The starting design is a nanobody modelled against a bacterial DUF3224 domain-containing protein. Every structure and outcome here is a computational prediction about the interface, not a measurement.

Target sequence: MKTRITVPFEITGWDQVPYAEQDEGPQLARAAVKKTFAGELSGTSTAELLLCSADDAHAGYIAQERVTGRLADREGTFVMQHGGIVDGEEQRPFGRIVPGSATGALAGLRGNVVFMHDAQGARLQLDYEFV

Starting nanobody: QVQLVETGGGLVQPGGSLRLSCTASGFLIFLFRMNWVRQAPGKGLEWLSSIDPVRLKTLYADSVKGRFTISRDNAKNTLYLQMNSLQPDDTAVYFCAKSTSRGGRPTLGYWGQGTQVTVSS

Predicted starting complex, target first:
């Protein structure tokens, strides 16, 4: 049974460092990011991000993020890999729970994730099931 | 949808200070160059400042250099403009804007509704 939820989150830490700097080409950085989730998923996370800003209309990021928390009254951890590509006016977010990464009562957790930032704020859309 | 919302404007005496905020939705500011611009009554748009997405390098128009400071808080998806030593000529609607490129030229692609700053005795 798949369940879709939307969970607000707050970023509680952002530590960004440029790398591989060159005179031309995209600007690259890595970032350590911390979040707190409040809602049907509750808990905290840490993420490692890689950022690419090619120019004012083209950019992207990827992230590997471990959540420690509670979902559907089950406590444990899980890992998401996610990102987003911006190509002019088009934005293409993507993400998935790494199969087999869930621990504790969350064992068997699978699903897709979309991170959004809109007028309602920062939110995670999670489509999940337990197998 | 992309949206930028400016706040923090108001009425201030000459020599005063204000801090403007711009909260973005529909995109993540940490990937893009962000800008402040203004439009004084009866005049065109004037670019004031920009901050790049990675190195946080700042640039300023000569008219505001030394008085205005651009900054960003990636965690809050928010851009700031600290304005000090305000003078009547700074009276304008202030907008934040995301840079874009069209036809190979840097341009301002998305704008907020603006916030009014009025400097008057």
């Amino acid at each position: 049974m798949k369940t879709r939820i939307t969970v607000p989150f707050e970023i509680t830490g952002w530590d960004q460092v440029p790398y591989a700097e060159q005179d031309e080409g995209p600007q690259l950085a890595r970032a350590a990011v911390k979040k707190t989730f409040a809602g049907e998923l509750s808990g905290t996370s840490t993420a490692e991000l890689l950022l690419c800003s090619a120019d004012d209309a083209h950019a992207g990021y990827i992230a590997q993020e471990r959540v420690t928390g509670r979902l559907a009254d089950r406590e444990g951890t899980f890992v998401m890999q996610h990102g987003g590509i911006v190509d002019g006016e088009e934005q293409r977010p993507f993400g998935r729970i790494v199969p087999g990464s869930a621990t504790g009562a969350l064992a068997g957790l699978r699903g897709n994730v979309v991170f959004m930032h809109d007028a309602q704020g920062a939110r995670l859309q999670l489509d999940y099931e337990f197998v | 949808q992309v949206q930028l919302v400016e706040t923090g404007g108001g009425l201030v005496q000459p020599g005063g200070s204000l801090r403007l905020s711009c909260t973005a939705s529909g995109f993540l500011i940490f990937l893009f160059r962000m800008n402040w611009v203004r439009q004084a009554p009866g005049k065109g748009l004037e670019w004031l400042s920009s901050i790049d997405p990675v190195r946080l390098k700042t640039l300023y128009a000569d008219s505001v250099k030394g008085r205005f400071t651009i900054s960003r808080d990636n965690a809050k998806n928010t851009l700031y403009l600290q304005m000090n030593s305000l003078q009547p000529d700074d009276t304008a609607v202030y907008f934040c804007a995301k840079s874009t490129s069209r036809g190979g030229r840097p341009t301002l692609g998305y704008w907020g509704q603006g916030t009014q700053v009025t400097v008057s005795s």

Numbering runs sequentially along each chain, without an antibody scheme. The binder's CDR1 lies across the target's strands: F30 rests on target W14, L51 and Y61, L31 on target A59 and G60, and F32 on target V86. Binder G26 and L28 meet target H117, and binder R33 forms a salt bridge with target D56. In CDR2, V54 sits against target Q27, L28 and A29, while in CDR3, R102 pairs with target E89. Each variant is made from, and compared with, the best design so far, called the incumbent.

## Variant 1

Is P53→T/R55→N predicted to improve on the starting design? No, it is a step backward.

Binder T53 keeps proline's backbone hydrogen bond to target Q16 and adds a bond to target S53. Binder N55 trades arginine's contact with target E21 for a hydrogen bond to target Q27. These new bonds may not repay the loss of proline's rigidity, though neither edit is tested alone.

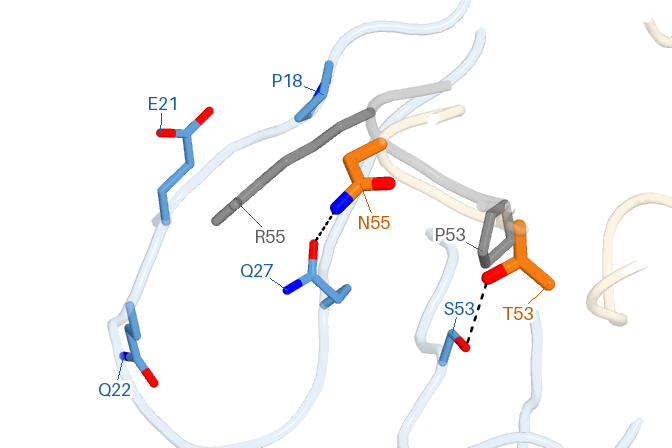
P53→T/R55→N near target E21, Q27 and S53, with old side chains gray, new ones orange and target residues blue. The close-ups each come from a single predicted structure, whose polar contacts are dashed; a bond that most other predictions lack is treated as absent in the text.

## Variant 2

Would V54→L/S101→K hurt binding? No, it is predicted to help.

Binder L54 keeps valine's contacts, reaches target L51, C52 and S53, and adds a backbone hydrogen bond to target Q27. Binder S101 only grazes the target, whereas K101 forms a salt bridge with target D55. Fuller hydrophobic packing, charge pairing or both may outweigh two lost contacts, binder F30 with target Y61 and binder P53 with target Q16. Both edits carry forward.

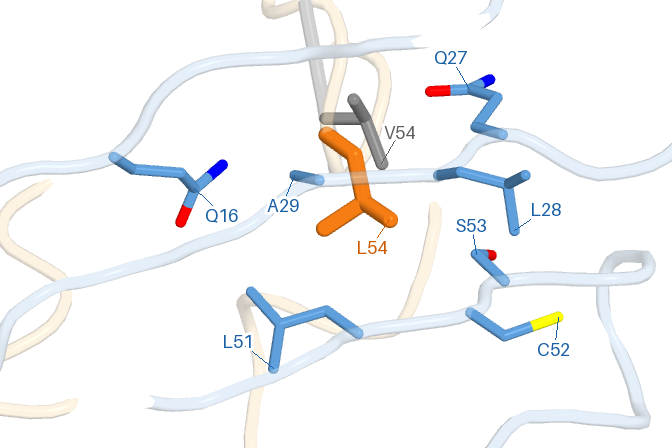
V54→L among target Q16, Q27, L28, A29, L51, C52 and S53.

## Variant 3

Is F32→V/T100→H expected to bind worse than the incumbent? Yes, it is.

Binder F32 spreads its ring over target D56, A57, A59 and V86, while the smaller valine holds none of them. Binder H100, like the threonine it replaces, only brushes the target. Nearby, binder L31 gains packing but loses its backbone hydrogen bond to target S53. The cost cannot be assigned to either edit, and both are dropped.

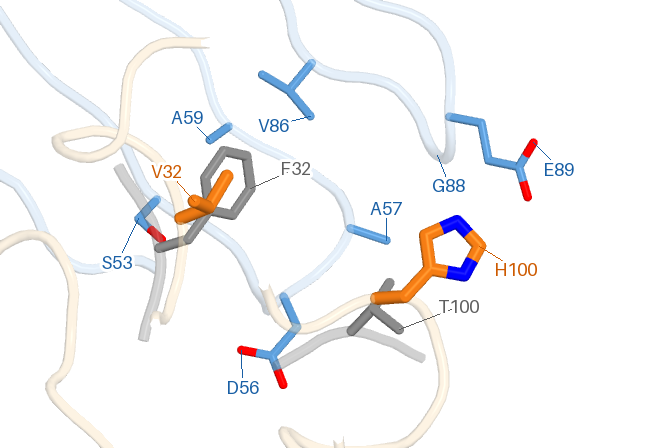
F32→V/T100→H beside target D56, A57, A59, V86 and E89.

## Variant 4

Say we build in F32→N/K101→S: gain, loss or no real change? A predicted loss.

Small, polar N32 in the binder retains only a faint touch on target V86. Returning binder position 101 to serine removes the salt bridge with target D55. That fits a useful role for lysine, although the ring disappears at the same time. The incumbent stays.

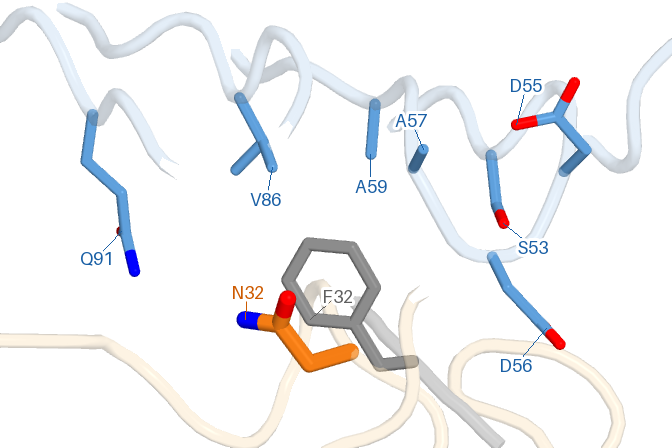
F32→N with target D55, D56, A57, A59 and V86.

## Variant 5

Does D52→S rate as positive, negative or null for predicted affinity? Negative, most likely.

Binder D52 lies against target Q27 and hydrogen-bonds to it, while the shorter serine scarcely reaches it. Binder K98 also loses its bond to the backbone of target D56. Added packing elsewhere does not compensate, which suggests that aspartate's reach and hydrogen-bond acceptors suit the target's glutamine. Aspartate is kept.

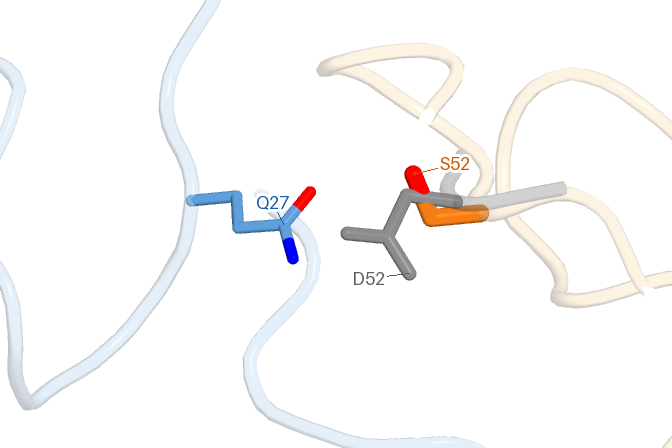
D52→S next to target Q27.

## Variant 6

Is F30→I/R33→Q worth synthesizing for tighter binding? No, it is predicted to bind worse.

Binder I30 still meets target W14 but exchanges phenylalanine's contact with target L51 for one with target Q16. Neutral Q33 in the binder loses arginine's salt bridge to target D56 and finds no lasting replacement. The missing ring, the missing charge or both could be responsible, and neither edit is kept.

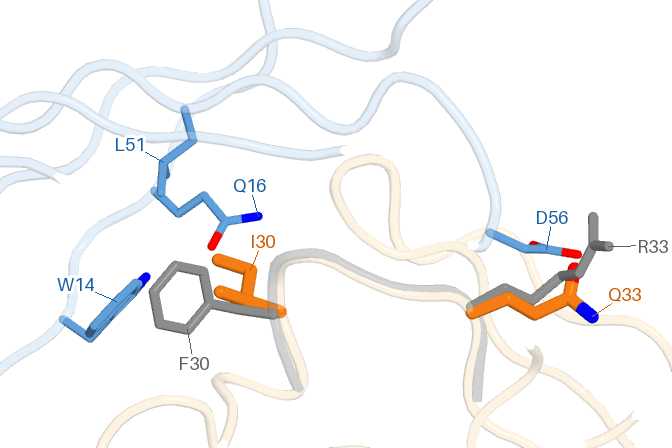
F30→I/R33→Q with target W14, Q16, L51 and D56.

## Variant 7

Is D52→S/T107→I predicted to improve on the incumbent? No, it falls behind.

Serine at binder position 52 again gives up the hydrogen bond to target Q27. Binder position 107 has no consistent target contact as either threonine or isoleucine. Since D52→S is unfavorable alone, it is the likelier cause. Both edits are dropped.

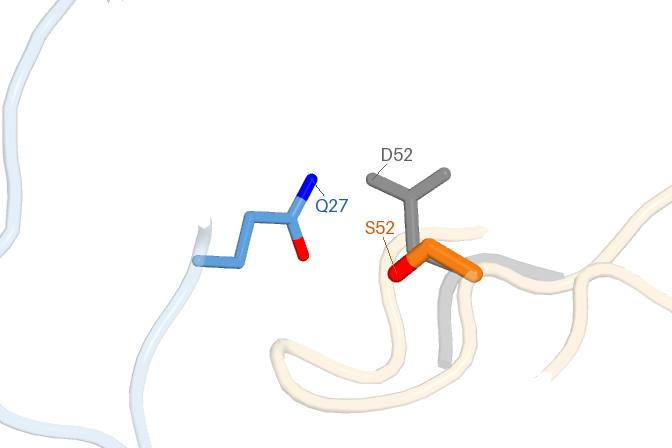
The D52→S edit of this pair, beside target Q27.

## Variant 8

Would K98→R hurt how the binder sticks? Yes, it is predicted to hurt.

Binder K98 donates a hydrogen bond to the backbone of target D56. Arginine keeps the positive charge but only skims target D56 and G88. Its broad, flat end group probably fits this spot less well than lysine's compact amine, so lysine stays.

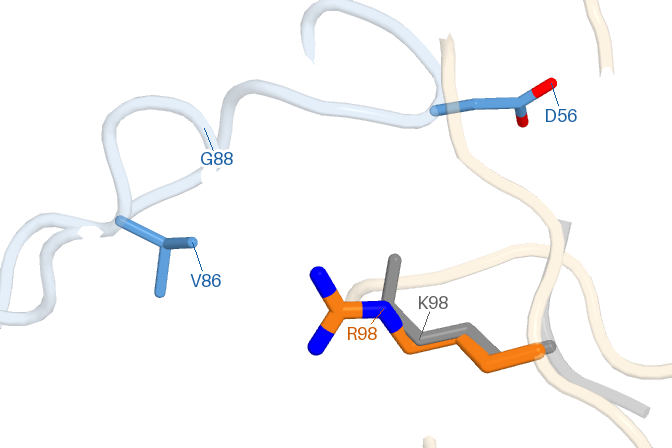
K98→R near target D56, V86 and G88.

## Variant 9

Is R55→K/Y110→F worse at binding than the incumbent? No, it is predicted to be equivalent.

Binder K55 reproduces arginine's hydrogen bond to the backbone of target Q22 and its contacts with target Q27. Binder F110 lacks tyrosine's hydroxyl and loses the hydrogen bond to target E89, apparently at little cost. The incumbent is unchanged.

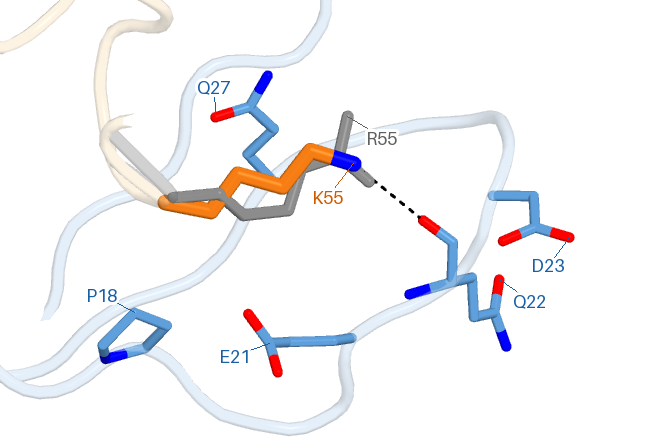
R55→K among target P18, E21, Q22, D23 and Q27.

## Variant 10

Say we introduce F32→G/R102→E: gain, loss or no real change? No real change is predicted.

Glycine at binder position 32 gives up all the ring's packing. Binder R102 has no lasting target contact in this incumbent, nor does its replacement. New contacts, binder F30 with target Y61 and binder K101 with target A57, may compensate, but the tie is not clearly explained. It cautions against blaming variants 3 and 4 solely on the missing ring. Neither edit is kept.

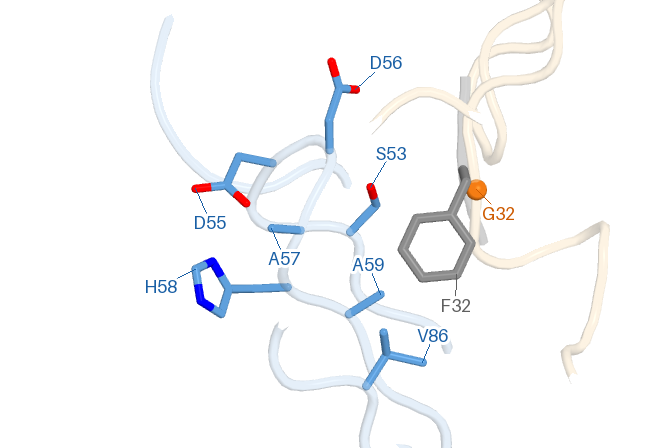
F32→G facing target D56, A57, A59 and V86.

## Variant 11

Does K57→T/T107→V rate as positive, negative or null for predicted affinity? Positive, most likely.

Neither binder position holds a target contact before or after. Elsewhere, binder F30, L31 and R33 gain packing on target Y61, G60 and D56, respectively, while hydrogen bonds to target Q91 and S53 disappear, as does binder F32's contact with target D56. These mixed shifts do not explain the gain, which may be indirect. Both edits join the incumbent.

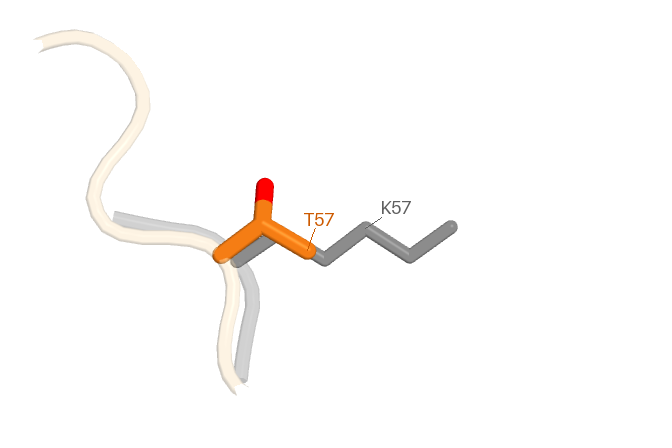
K57→T, with no target residue close enough to draw.

## Variant 12

Is I29→F worth synthesizing for tighter binding? Yes, the prediction suggests it is.

Neither side chain at binder position 29 steadily touches the target, but the neighboring contacts change. Binder S25 meets target D118, binder G26 regains its backbone hydrogen bond to target Q91, and binder L28 moves from target H117 to Y61. Binder R33 loses its packing against target D56. The larger ring may support CDR1 from within, and the edit carries forward.

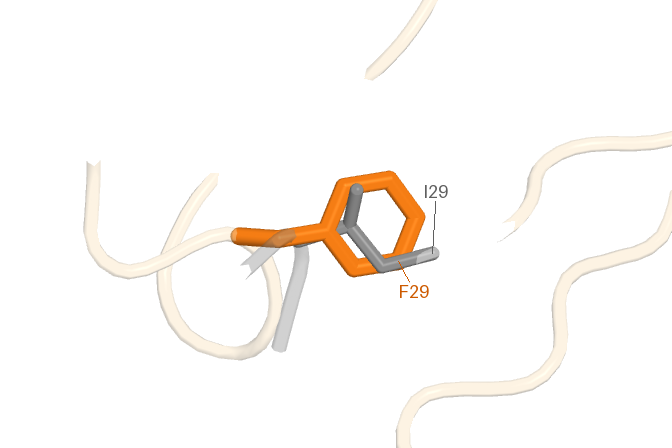
I29→F, with no target residue near enough to appear.

## Variant 13

Is L31→F/P53→H predicted to improve on the incumbent? No, it is a large step backward.

In the incumbent, binder L31 fits against target L51, A59 and G60, and the backbone of binder P53 bonds to target Q16. The variant cannot be placed reliably on the target, so its contacts are unknown. Crowding by the bulkier side chains is plausible but unconfirmed. Both edits are dropped.

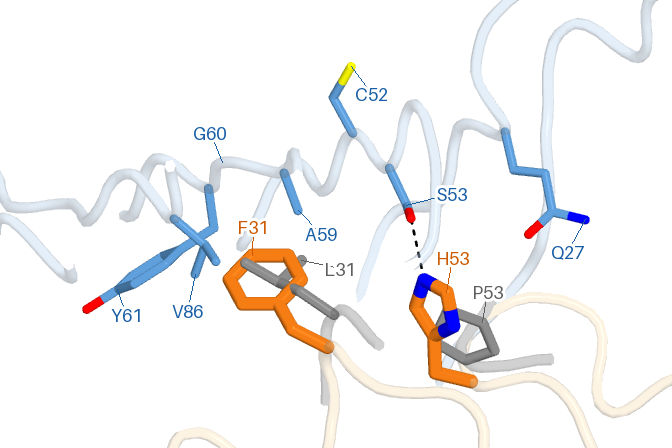
L31→F/P53→H with target Q27, C52, S53, A59, G60 and Y61.

## Variant 14

Would R55→D hurt binding? No, the prediction shows no real effect.

Binder R55 now has a salt bridge with target E21, alongside its bonds to target Q22 and Q27. Aspartate loses the links to target E21 and Q22, but rests on target P18 and hydrogen-bonds to target Q27. Tolerating a charge reversal suggests that this salt bridge is replaceable. The incumbent keeps arginine.

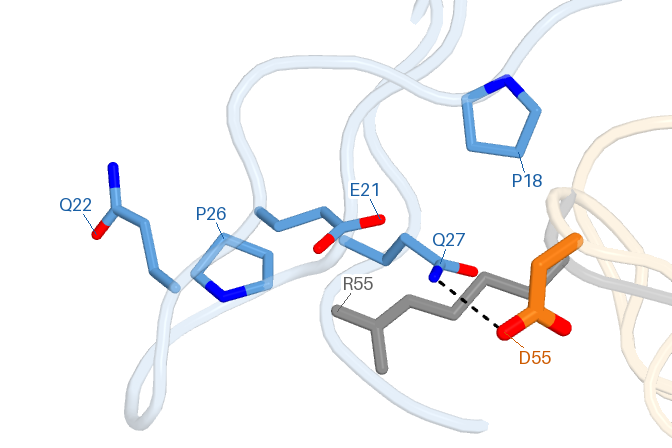
R55→D among target P18, E21, Q22, P26 and Q27.

## Variant 15

Is L56→S expected to bind worse than the incumbent? No, about equally.

Binder L56 only grazes target Q16, and serine makes no lasting contact. Binder N77 also loses its hydrogen bond to target H117, without evident cost. Leucine probably buries too little surface here to matter, and the incumbent stands.

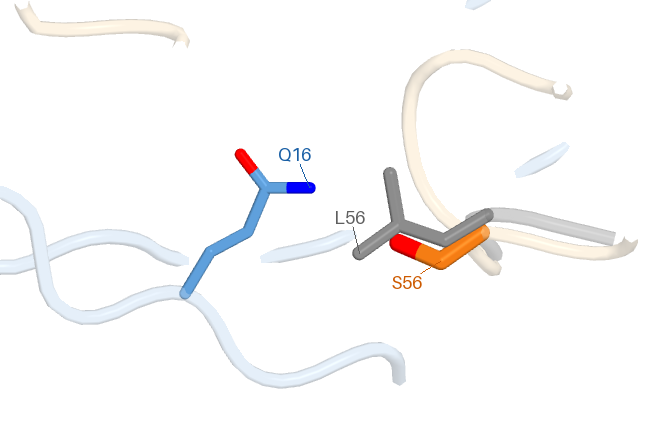
L56→S near target Q16.

## Variant 16

Say we engineer in G26→E/L56→G: gain, loss or no real change? No real change in predicted binding.

Binder E26 preserves glycine's backbone hydrogen bonds to target Q91 and H117, adding contact with target D118 and a bond to the backbone of target A119. Bringing two acidic side chains together may offset those additions. Binder G56 loses only a glancing contact. Neither edit is kept.

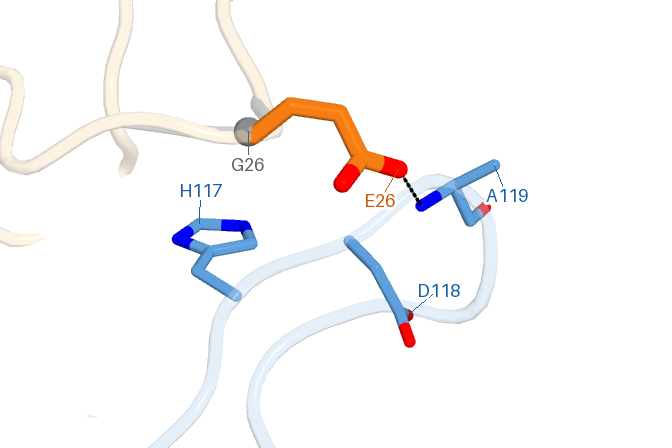
G26→E beside target H117, D118 and A119.

## Variant 17

Does L31→F/S99→L rate as positive, negative or null for predicted affinity? Strongly negative, most likely.

Binder F31 stays on target A59 and G60 but leaves target L51 for Y61 and V86. Binder F30 loses target Y61, and binder S25 and N77 lose contacts with target D118 and H117, respectively. Binder L99 touches target D56, as serine does. The ring may displace CDR1, which would fit variant 13 too, but L31→F is never tested alone. The incumbent stays.

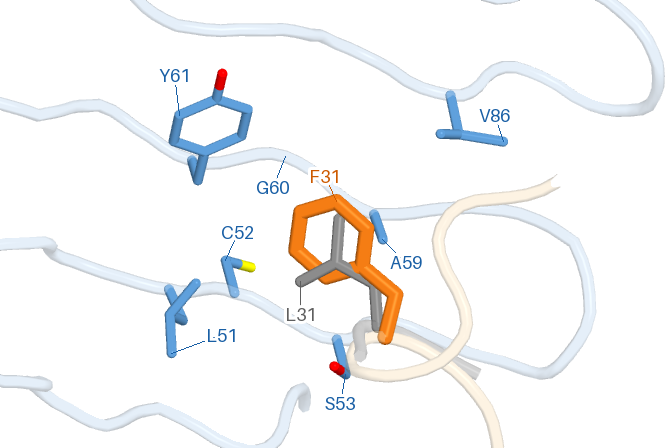
L31→F among target L51, S53, A59, G60, Y61 and V86.

## What this target wants

The best design is variant 12, which carries I29→F/V54→L/K57→T/S101→K/T107→V and is predicted to bind far better than the start.

Final sequence: QVQLVETGGGLVQPGGSLRLSCTASGFLFFLFRMNWVRQAPGKGLEWLSSIDPLRLTTLYADSVKGRFTISRDNAKNTLYLQMNSLQPDDTAVYFCAKSTKRGGRPVLGYWGQGTQVTVSS

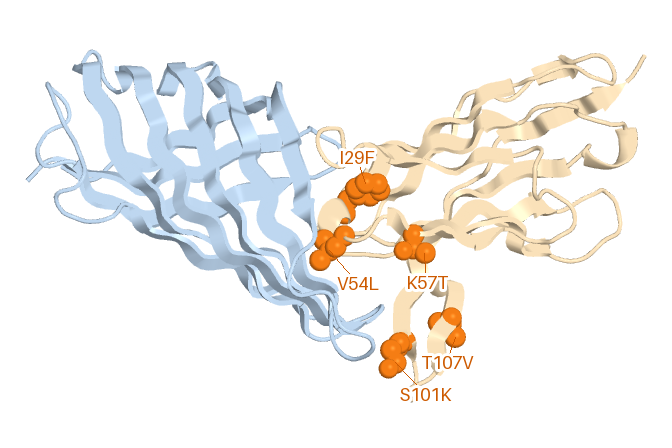
The final complex, with the target pale blue, the binder pale orange and side chains that differ from the start as orange spheres.

The predictions favor a hydrophobic center on the target's strands, with the binder's aromatic F30 and aliphatic L31 and L54 converging on target L51. Around it, they favor well-placed polar groups: binder D52 for target Q27, binder K98 and R33 for the backbone and charge of target D56, and binder K101 for target D55. Single edits support binder D52 and K98, while the case for the others rests on paired edits.

Away from direct contact, the predictions favor binder F29 and, as a pair, T57 and V107. Binder positions 55 and 56 tolerate varied side chains, and position 26 keeps its backbone bonds as glycine or glutamate. Binder F32 is a reasonable default, though one variant does as well without it.

In the binder, the predictions argue against serine at 52, arginine at 98, and giving up F30 and R33 together. Both variants that replace binder P53 also fall behind, and the largest predicted losses come in the pairs that put phenylalanine at binder position 31.